User: What surface does the binder cover on this target, a ProQ/FinO domain-containing protein from Hyphomicrobiales?

The target sequence is MNNEQTSKMKPWVTSQGPVPASANDLKKAAAINELLTEPAAILPQQETDPILPFEIGIFEQFSGRLQPKIARIRLRRAVAAYAAAKNYLLACAQPDAMRHDIAGRPTSPVSADDRMAAQLRVTEIRRQRKLQADMAGGTPDIDIGGTQQD

The starting minibinder is MEWSPEKRRRFRKMMDFFAEMFEEALRENGLEGGEAPSSPEAAEEFEEDLEIFEEMMRGYLEEFLAE

In silico complex, binder last:
């Protein structure tokens, strides 16, 4: 299933429901979980799982589960990579977006400021991808150089 | 009652955001130079984008004023 029936709708106007994780999101979530002593329920494990926005301070909660010998900077980079992805930003951009703790429990709404920032980032990502597709000659099924196919 | 300096700053950021999103809507429609839509189909698409933009602004303003 997909959002093609609402292709014109923006997530910042009407809630699109849960944002399902893509294969790329799952790869980034697994990269976080590999650093932890046990997987975090807030992270998706399969494509039917929703992407849940993190509460402020989530990094300290992840750090409490960090395996011994693993540097905090590796965790910070893995978390940042996951949180920079388009689908994470889409989850944050919805009008009813909630932040969640490491157990996946909702804690507070995503602020208007943070929703606006997410919406701008999604807009920028879409514009950059359109420019890249236009420069590639407009035949996406032939261009194997398209490196990020989510 | 008077808005705090922080609330006034947040209002200004919201207005800047609206301006950026409107500029993006113009760009997506090829209208960033002040041009009219090139066809009735393009005009209809632009009108749809304007309606979405207006609803977005209304939602944010209502939330901001309710704080």
């Amino acid at each position: 299933m997909n959002n093609e029936q609402t292709s014109k709708m923006k997530p910042w106007v009407t809630s699109q429901g849960p944002v399902p994780a893509s294969a790329n999101d799952l790869k980034k979530a697994a990269a976080i979980n590999e650093l932890l002593t046990e997987p975090a329920a807030i992270l998706p494990q399969q494509e039917t799982d929703p992407i849940l926005p993190f509460e402020i301070g989530i990094f300290e909660q992840f750090s409490g589960r960090l395996q011994p010998k693993i540097a905090r900077i590796r965790l910070r980079r893995a978390v940042a990579a996951y949180a920079a992805a388009k689908n994470y930003l889409l989850a944050c951009a919805q009008p009813d977006a909630m932040r969640h703790d490491i157990a996946g429990r909702p804690t507070s709404p995503v602020s208007a400021d943070d929703r606006m920032a997410a919406q701008l980032r999604v807009t920028e990502i879409r514009r950059q991808r359109k420019l890249q597709a236009d420069m590639a000659g407009g035949t996406p099924d032939i261009d194997i150089g398209g490196t990020q196919q989510d | 009652m008077e808005w705090s300096p922080e609330k006034r700053r947040r209002f200004r950021k919201m207005m800047d955001f609206f301006a950026e999103m409107f500029e993006e809507a113009l760009r997506e429609n090829g209208l960033e130079g002040g041009e009219a839509p090139s066809s009735p189909e393009a005009a209809e698409e632009f009108e749809e984008d304007l309606e979405i933009f207006e609803e977005m602004m209304r939602g944010y303003l209502e939330e901001f004023l309710a704080e």

Expert: It covers one face of a target helix, from Ala112 to Arg127, and a loop near the N-terminus around Trp12. Met116 and Leu120 give that face a nonpolar middle, flanked by Arg115 and Arg127. The binder's first helix lies mainly against the target helix, while its second reaches both the loop and the Ala112 end. All structures and binding outcomes here are computed, not measured.

User: What does p.Glu20Ile do to the starting design?

Expert: Computed binding goes up sharply. Position 20, in the binder's first helix, touches the target's Leu120 before and after, but a nonpolar side chain probably suits that leucine better than a carboxylate. The pose also shifts: binder Met21 gains the target's Gln119 and Thr123, and Ala25 reaches its Trp12, while binder Tyr60 loses Gln119. This candidate becomes the working design.

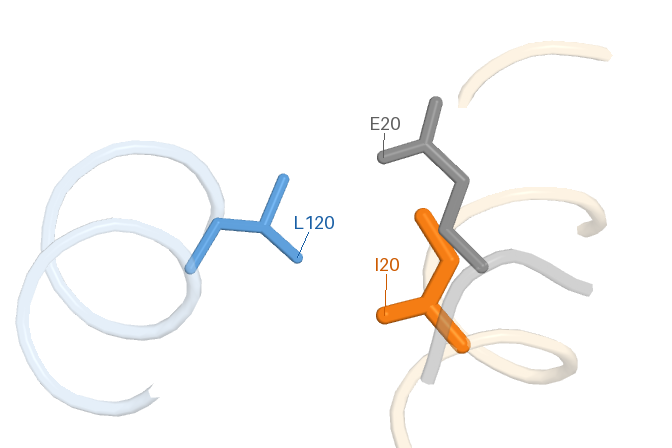
Binder mutation p.Glu20Ile beside target Leu120, with the old side chain gray, the new one orange and target residues blue. Throughout, dashed lines are the polar contacts of just the one model drawn; the description keeps to bonds found in a majority of the models.

User: And p.Phe17Met?

Expert: It is predicted to weaken binding greatly. The binder's Phe17, in the first helix, rests against target Met116, Gln119 and Leu120, and with methionine the model cannot place the binder reliably. Both are hydrophobic, so the ring's shape probably matters. Phe17 stays.

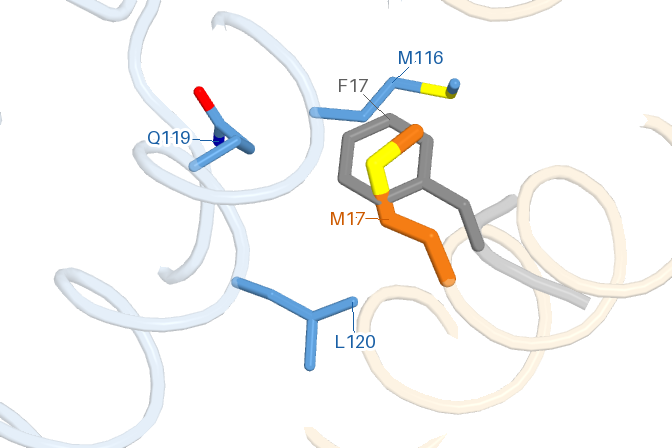
Binder mutation p.Phe17Met with target Met116, Gln119 and Leu120.

User: How does p.Arg27Trp + p.Asp49Ala + p.Tyr60Arg fare?

Expert: Computed binding drops steeply, and no trustworthy complex emerges. Replacing binder Arg27 removes a like charge near target Arg127. However, in the second helix, Asp49 gives up a salt bridge to target Lys10, and Tyr60, which lies against target Ala112, Arg115 and Met116, turns positive beside that arginine. The effects cannot be separated, and none of the mutations is kept.

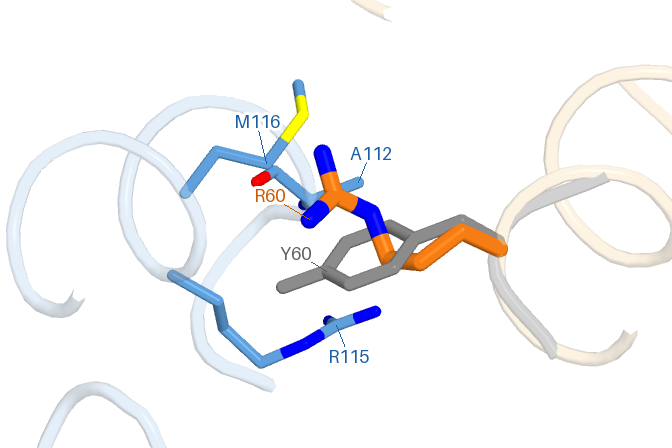
Binder mutation p.Tyr60Arg, overlaid on the earlier pose, with target Ala112, Arg115 and Met116.

User: What about p.Ala25Val + p.Ser38Ala + p.Ile52Ser?

Expert: This candidate is predicted to improve binding. Binder Val25 keeps alanine's contact with target Trp12 and offers more nonpolar surface. Position 38, in a loop, has no lasting target contact either way. Ile52 leans on target Lys10, Trp12 and Thr14, whereas serine only grazes the last two. Binder Glu28 also gains a salt bridge to target Arg126, and Tyr60 regains a hydrogen bond to Gln119. The credit cannot be divided, and all three mutations enter the working design.

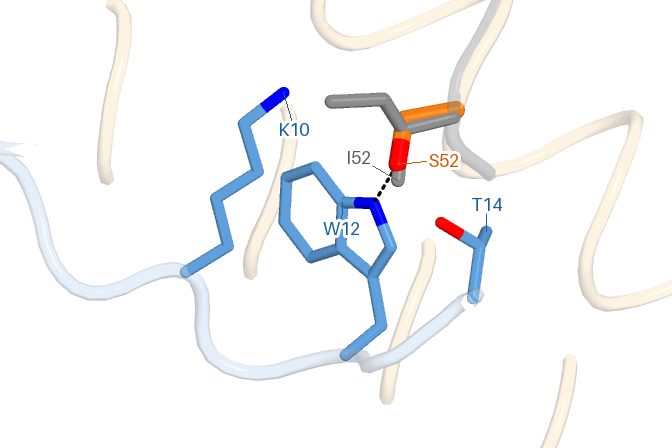
Binder mutation p.Ile52Ser with target Lys10, Trp12 and Thr14.

User: What happens with p.Met21Phe?

Expert: It is expected to hurt considerably. Binder Met21 sits between the target's loop and helix, touching Pro11, Leu120 and Thr123. Phenylalanine touches Trp12, Gln119 and Leu120, the pose moves, and despite some new contacts the salt bridge from binder Glu28 to target Arg126 disappears. A rigid ring may fit this space poorly, so Met21 remains.

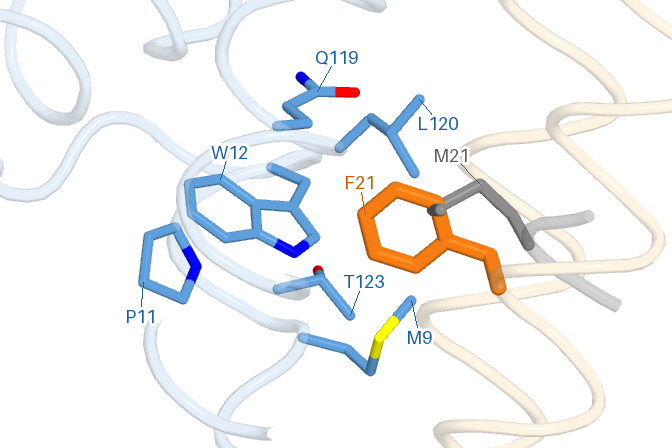
Binder mutation p.Met21Phe with target Met9, Pro11, Trp12, Gln119, Leu120 and Thr123.

User: And p.Met21Leu + p.Glu48Val + p.Phe53Lys?

Expert: In the predictions it scores far below the working design, with no dependable placement. Binder position 21 becomes branched, and Phe53 trades a ring lying against target Trp12 for a positive charge. Either could be costly, while Glu48 has no regular target contact to lose. The set is dropped.

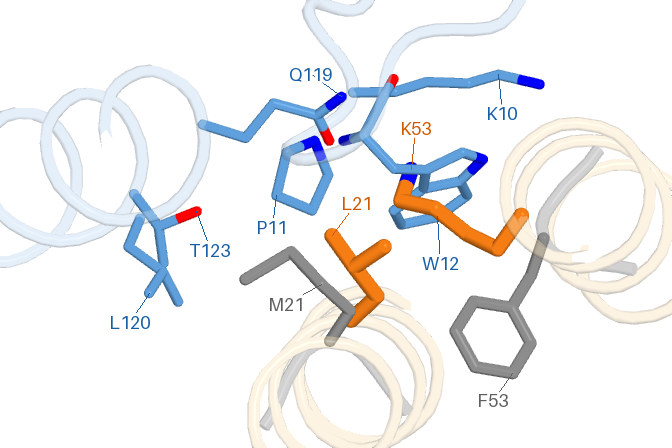
Binder mutations p.Met21Leu + p.Phe53Lys, overlaid on the earlier pose, with target Lys10, Pro11, Trp12, Gln119, Leu120 and Thr123.

User: What comes of p.Phe17Trp + p.Val25Leu + p.Arg27Ser?

Expert: Computed binding falls a long way, and the binder's position becomes uncertain. Binder residues 17 and 25 both grow, against the target's helix and Trp12 respectively, so crowding is plausible though unproven. Removing the positive charge near target Arg127 does not rescue the candidate, and it is set aside.

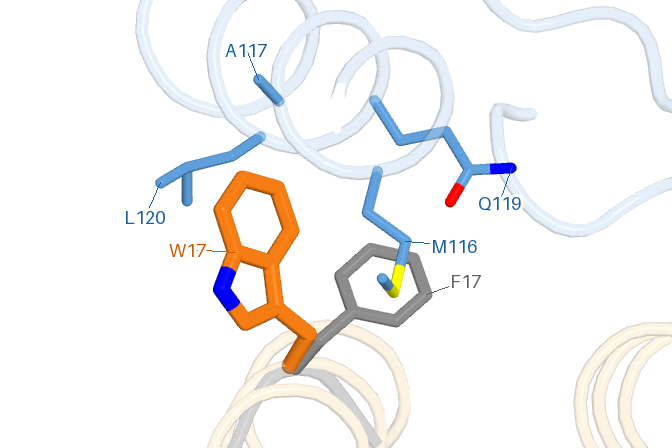
Binder mutation p.Phe17Trp with target Met116, Ala117, Gln119 and Leu120.

User: How about p.Glu63Trp?

Expert: The mutation is predicted to impair binding severely. Glu63, late in the binder's second helix, forms a salt bridge with target Arg115, whereas tryptophan rests against Ala112. That nonpolar contact apparently cannot replace the charge pair, so Glu63 stays.

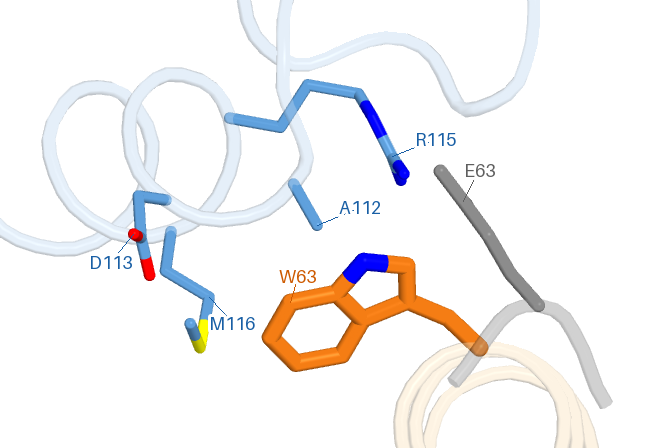
Binder mutation p.Glu63Trp with target Ala112, Asp113, Arg115 and Met116.

User: What does p.Arg10Ala + p.Phe53Met + p.Glu55Asp give?

Expert: Computed binding goes down heavily, without a credible docked arrangement. The binder loses Arg10, which pairs with target Asp113, and the Phe53 ring beside target Trp12. Those seem likelier causes than shortening Glu55, which only brushes target Thr14, but none is isolated. The working design is unchanged.

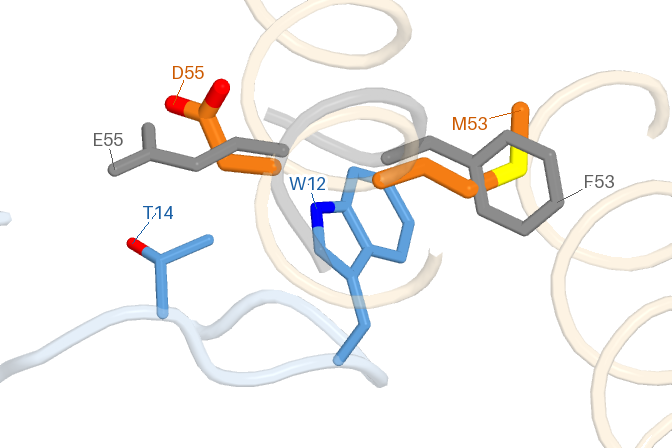
Binder mutations p.Glu55Asp + p.Phe53Met, overlaid on the earlier pose, with target Trp12 and Thr14.

User: And p.Asp16Ala + p.Glu24Ala + p.Glu55Ala?

Expert: Together they are predicted to strengthen binding greatly. Binder Asp16 has no persistent target contact, and Glu55 has little. Glu24 gives up a salt bridge to target Arg127, leaving an alanine that just skims Trp12 and Thr123. Meanwhile, binder Met21 gains target Trp12 and Gln119, and Asp49 gains a hydrogen bond to Trp12. Shorter, helix-favoring side chains may let the binder settle better, though no single mutation can be credited. All three join the working design.

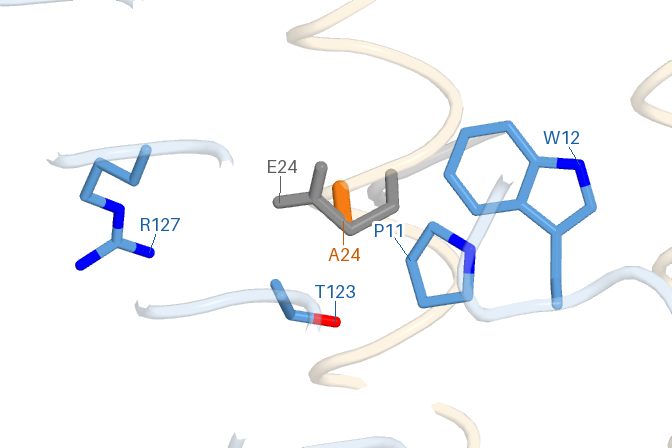
Binder mutation p.Glu24Ala with target Pro11, Trp12, Thr123 and Arg127.

User: Where does p.Ala24Gly + p.Asp49Asn + p.Tyr60Glu land?

Expert: It scores far below the working design in the model, which finds no convincing pose. Glycine may loosen the binder's first helix, asparagine cannot keep the salt bridge to target Lys10, and glutamate removes the ring lying along target Ala112, Arg115, Met116 and Gln119. Any could contribute, and none is retained.

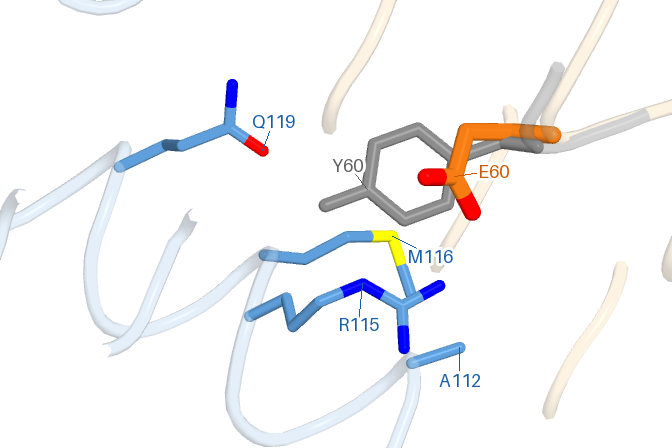
Binder mutation p.Tyr60Glu, overlaid on the earlier pose, with target Ala112, Arg115, Met116 and Gln119.

User: What about p.Phe17His + p.Phe53Leu + p.Tyr60Arg?

Expert: This combination is expected to hurt badly, and the complex is left unresolved. Binder Phe53 now only grazes target Trp12, so suspicion falls more on the polar histidine facing target Met116 and Leu120, and on losing Tyr60, which hydrogen-bonds to target Gln119 and the Met116 backbone. The candidate is discarded.

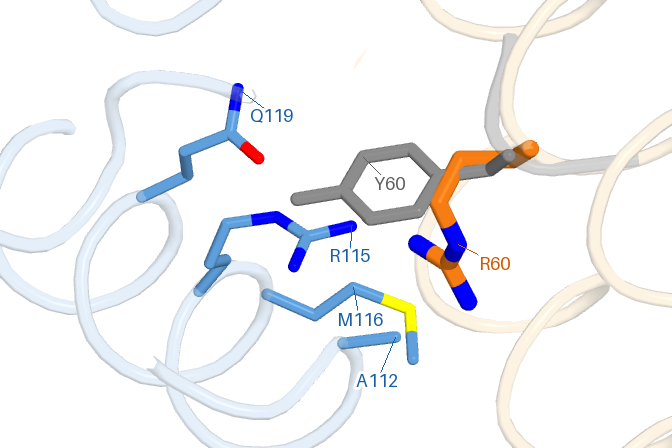
Binder mutation p.Tyr60Arg, overlaid on the earlier pose, with target Ala112, Arg115, Met116 and Gln119.

User: And p.Phe17Val + p.Arg27Tyr + p.Tyr60Gln?

Expert: Computed binding is much lower, again with no reliable pose. The binder loses both rings that meet target Met116, along with the arginine resting against target Arg127. Valine and glutamine probably cover too little of the helix, though the causes are entangled. Nothing carries forward.

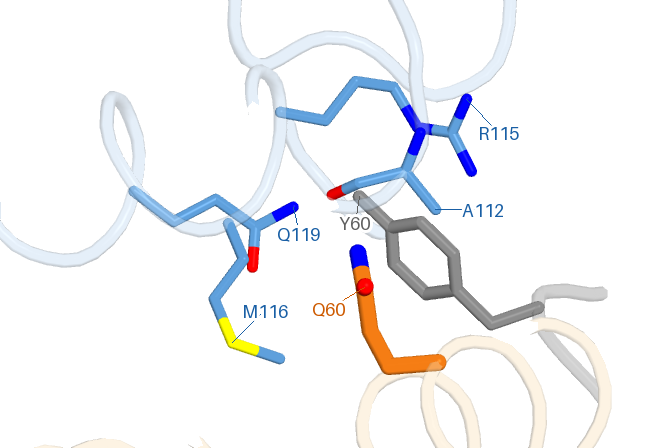
Binder mutation p.Tyr60Gln with target Ala112, Arg115, Met116 and Gln119.

User: What does p.Phe17Leu do alone?

Expert: It is predicted to weaken binding markedly, leaving the binder without a clear placement. Like methionine, leucine is nonpolar but lacks a flat ring, which suggests that the target's Met116, Gln119 and Leu120 patch needs that shape. Phe17 is kept.

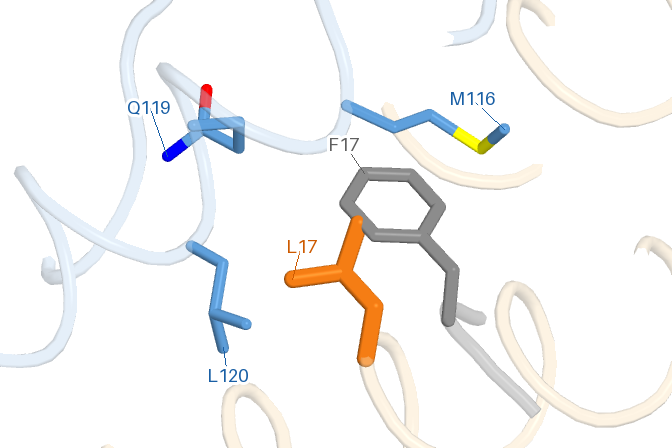
Binder mutation p.Phe17Leu with target Met116, Gln119 and Leu120.

User: And p.Met21Gln?

Expert: Computed binding goes down. Binder Met21 touches target Pro11, Trp12 and Gln119. Glutamine hydrogen-bonds to Gln119 and Thr123 but leaves the loop, and binder Asp49 loses its hydrogen bond to Trp12. The new polar bonds apparently do not repay the lost nonpolar contact, so methionine stays.

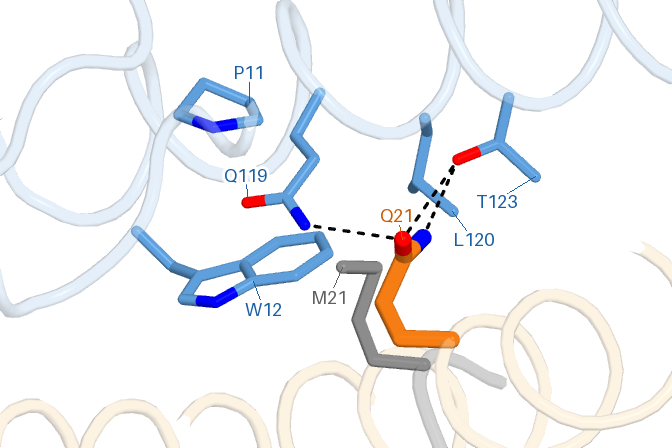
Binder mutation p.Met21Gln with target Pro11, Trp12, Gln119, Leu120 and Thr123.

User: How does p.Phe17Tyr + p.Tyr60Glu + p.Glu63Lys compare?

Expert: It is predicted to impair binding greatly, and no pose is well supported. Binder position 17 brings a hydroxyl to a largely nonpolar patch, position 60 loses its ring, and position 63 turns positive opposite target Arg115. Each is a plausible cause, and the set is rejected.

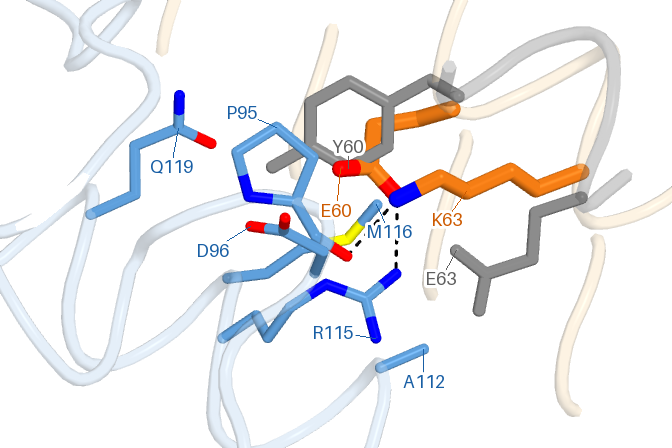
Binder mutations p.Tyr60Glu + p.Glu63Lys with target Pro95, Asp96, Ala112, Arg115, Met116 and Gln119.

User: Which design is best overall?

Expert: The one carrying p.Asp16Ala + p.Glu20Ile + p.Glu24Ala + p.Ala25Val + p.Ser38Ala + p.Ile52Ser + p.Glu55Ala. Its computed binding is far above the start's, and its interface is confidently predicted.

Its sequence is MEWSPEKRRRFRKMMAFFAIMFEAVLRENGLEGGEAPASPEAAEEFEEDLESFEAMMRGYLEEFLAE

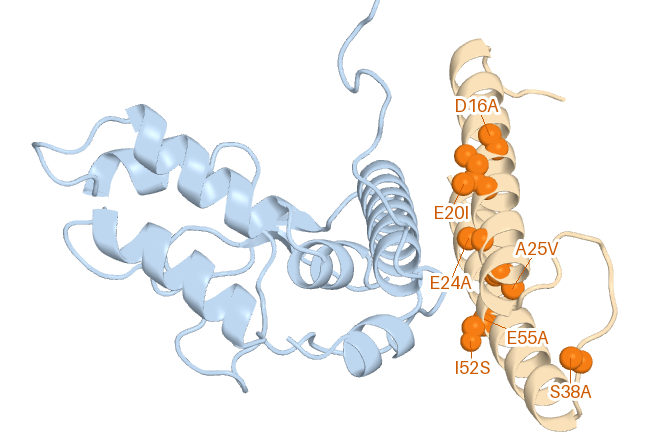
The final complex, with the target pale blue, the binder pale orange and side chains that differ from the start as orange spheres.

User: So what does this target want from a binder?

Expert: The predictions favor a nonpolar core on the binder's first helix: phenylalanine at 17 against target Met116, Gln119 and Leu120, isoleucine at 20 against Leu120, and slim, flexible methionine at 21 linking Gln119 to Pro11 and Trp12. Binder Val25 and Met56 also cover Trp12. Tyr60 supplies a ring and hydrogen bonds along the target helix, although it is only ever replaced alongside other mutations.

Around that core, they favor acidic binder residues facing positive target residues: Glu63 with Arg115 and, less directly tested, Asp49 with Lys10 and Glu28 with Arg126. Not every salt bridge is needed, since the best design has alanine at 24, with small residues at 16, 52 and 55 too. They argue against replacing Phe17 even with methionine or leucine, putting a ring or a polar amide at 21, and trading the charge at 63 for bulk.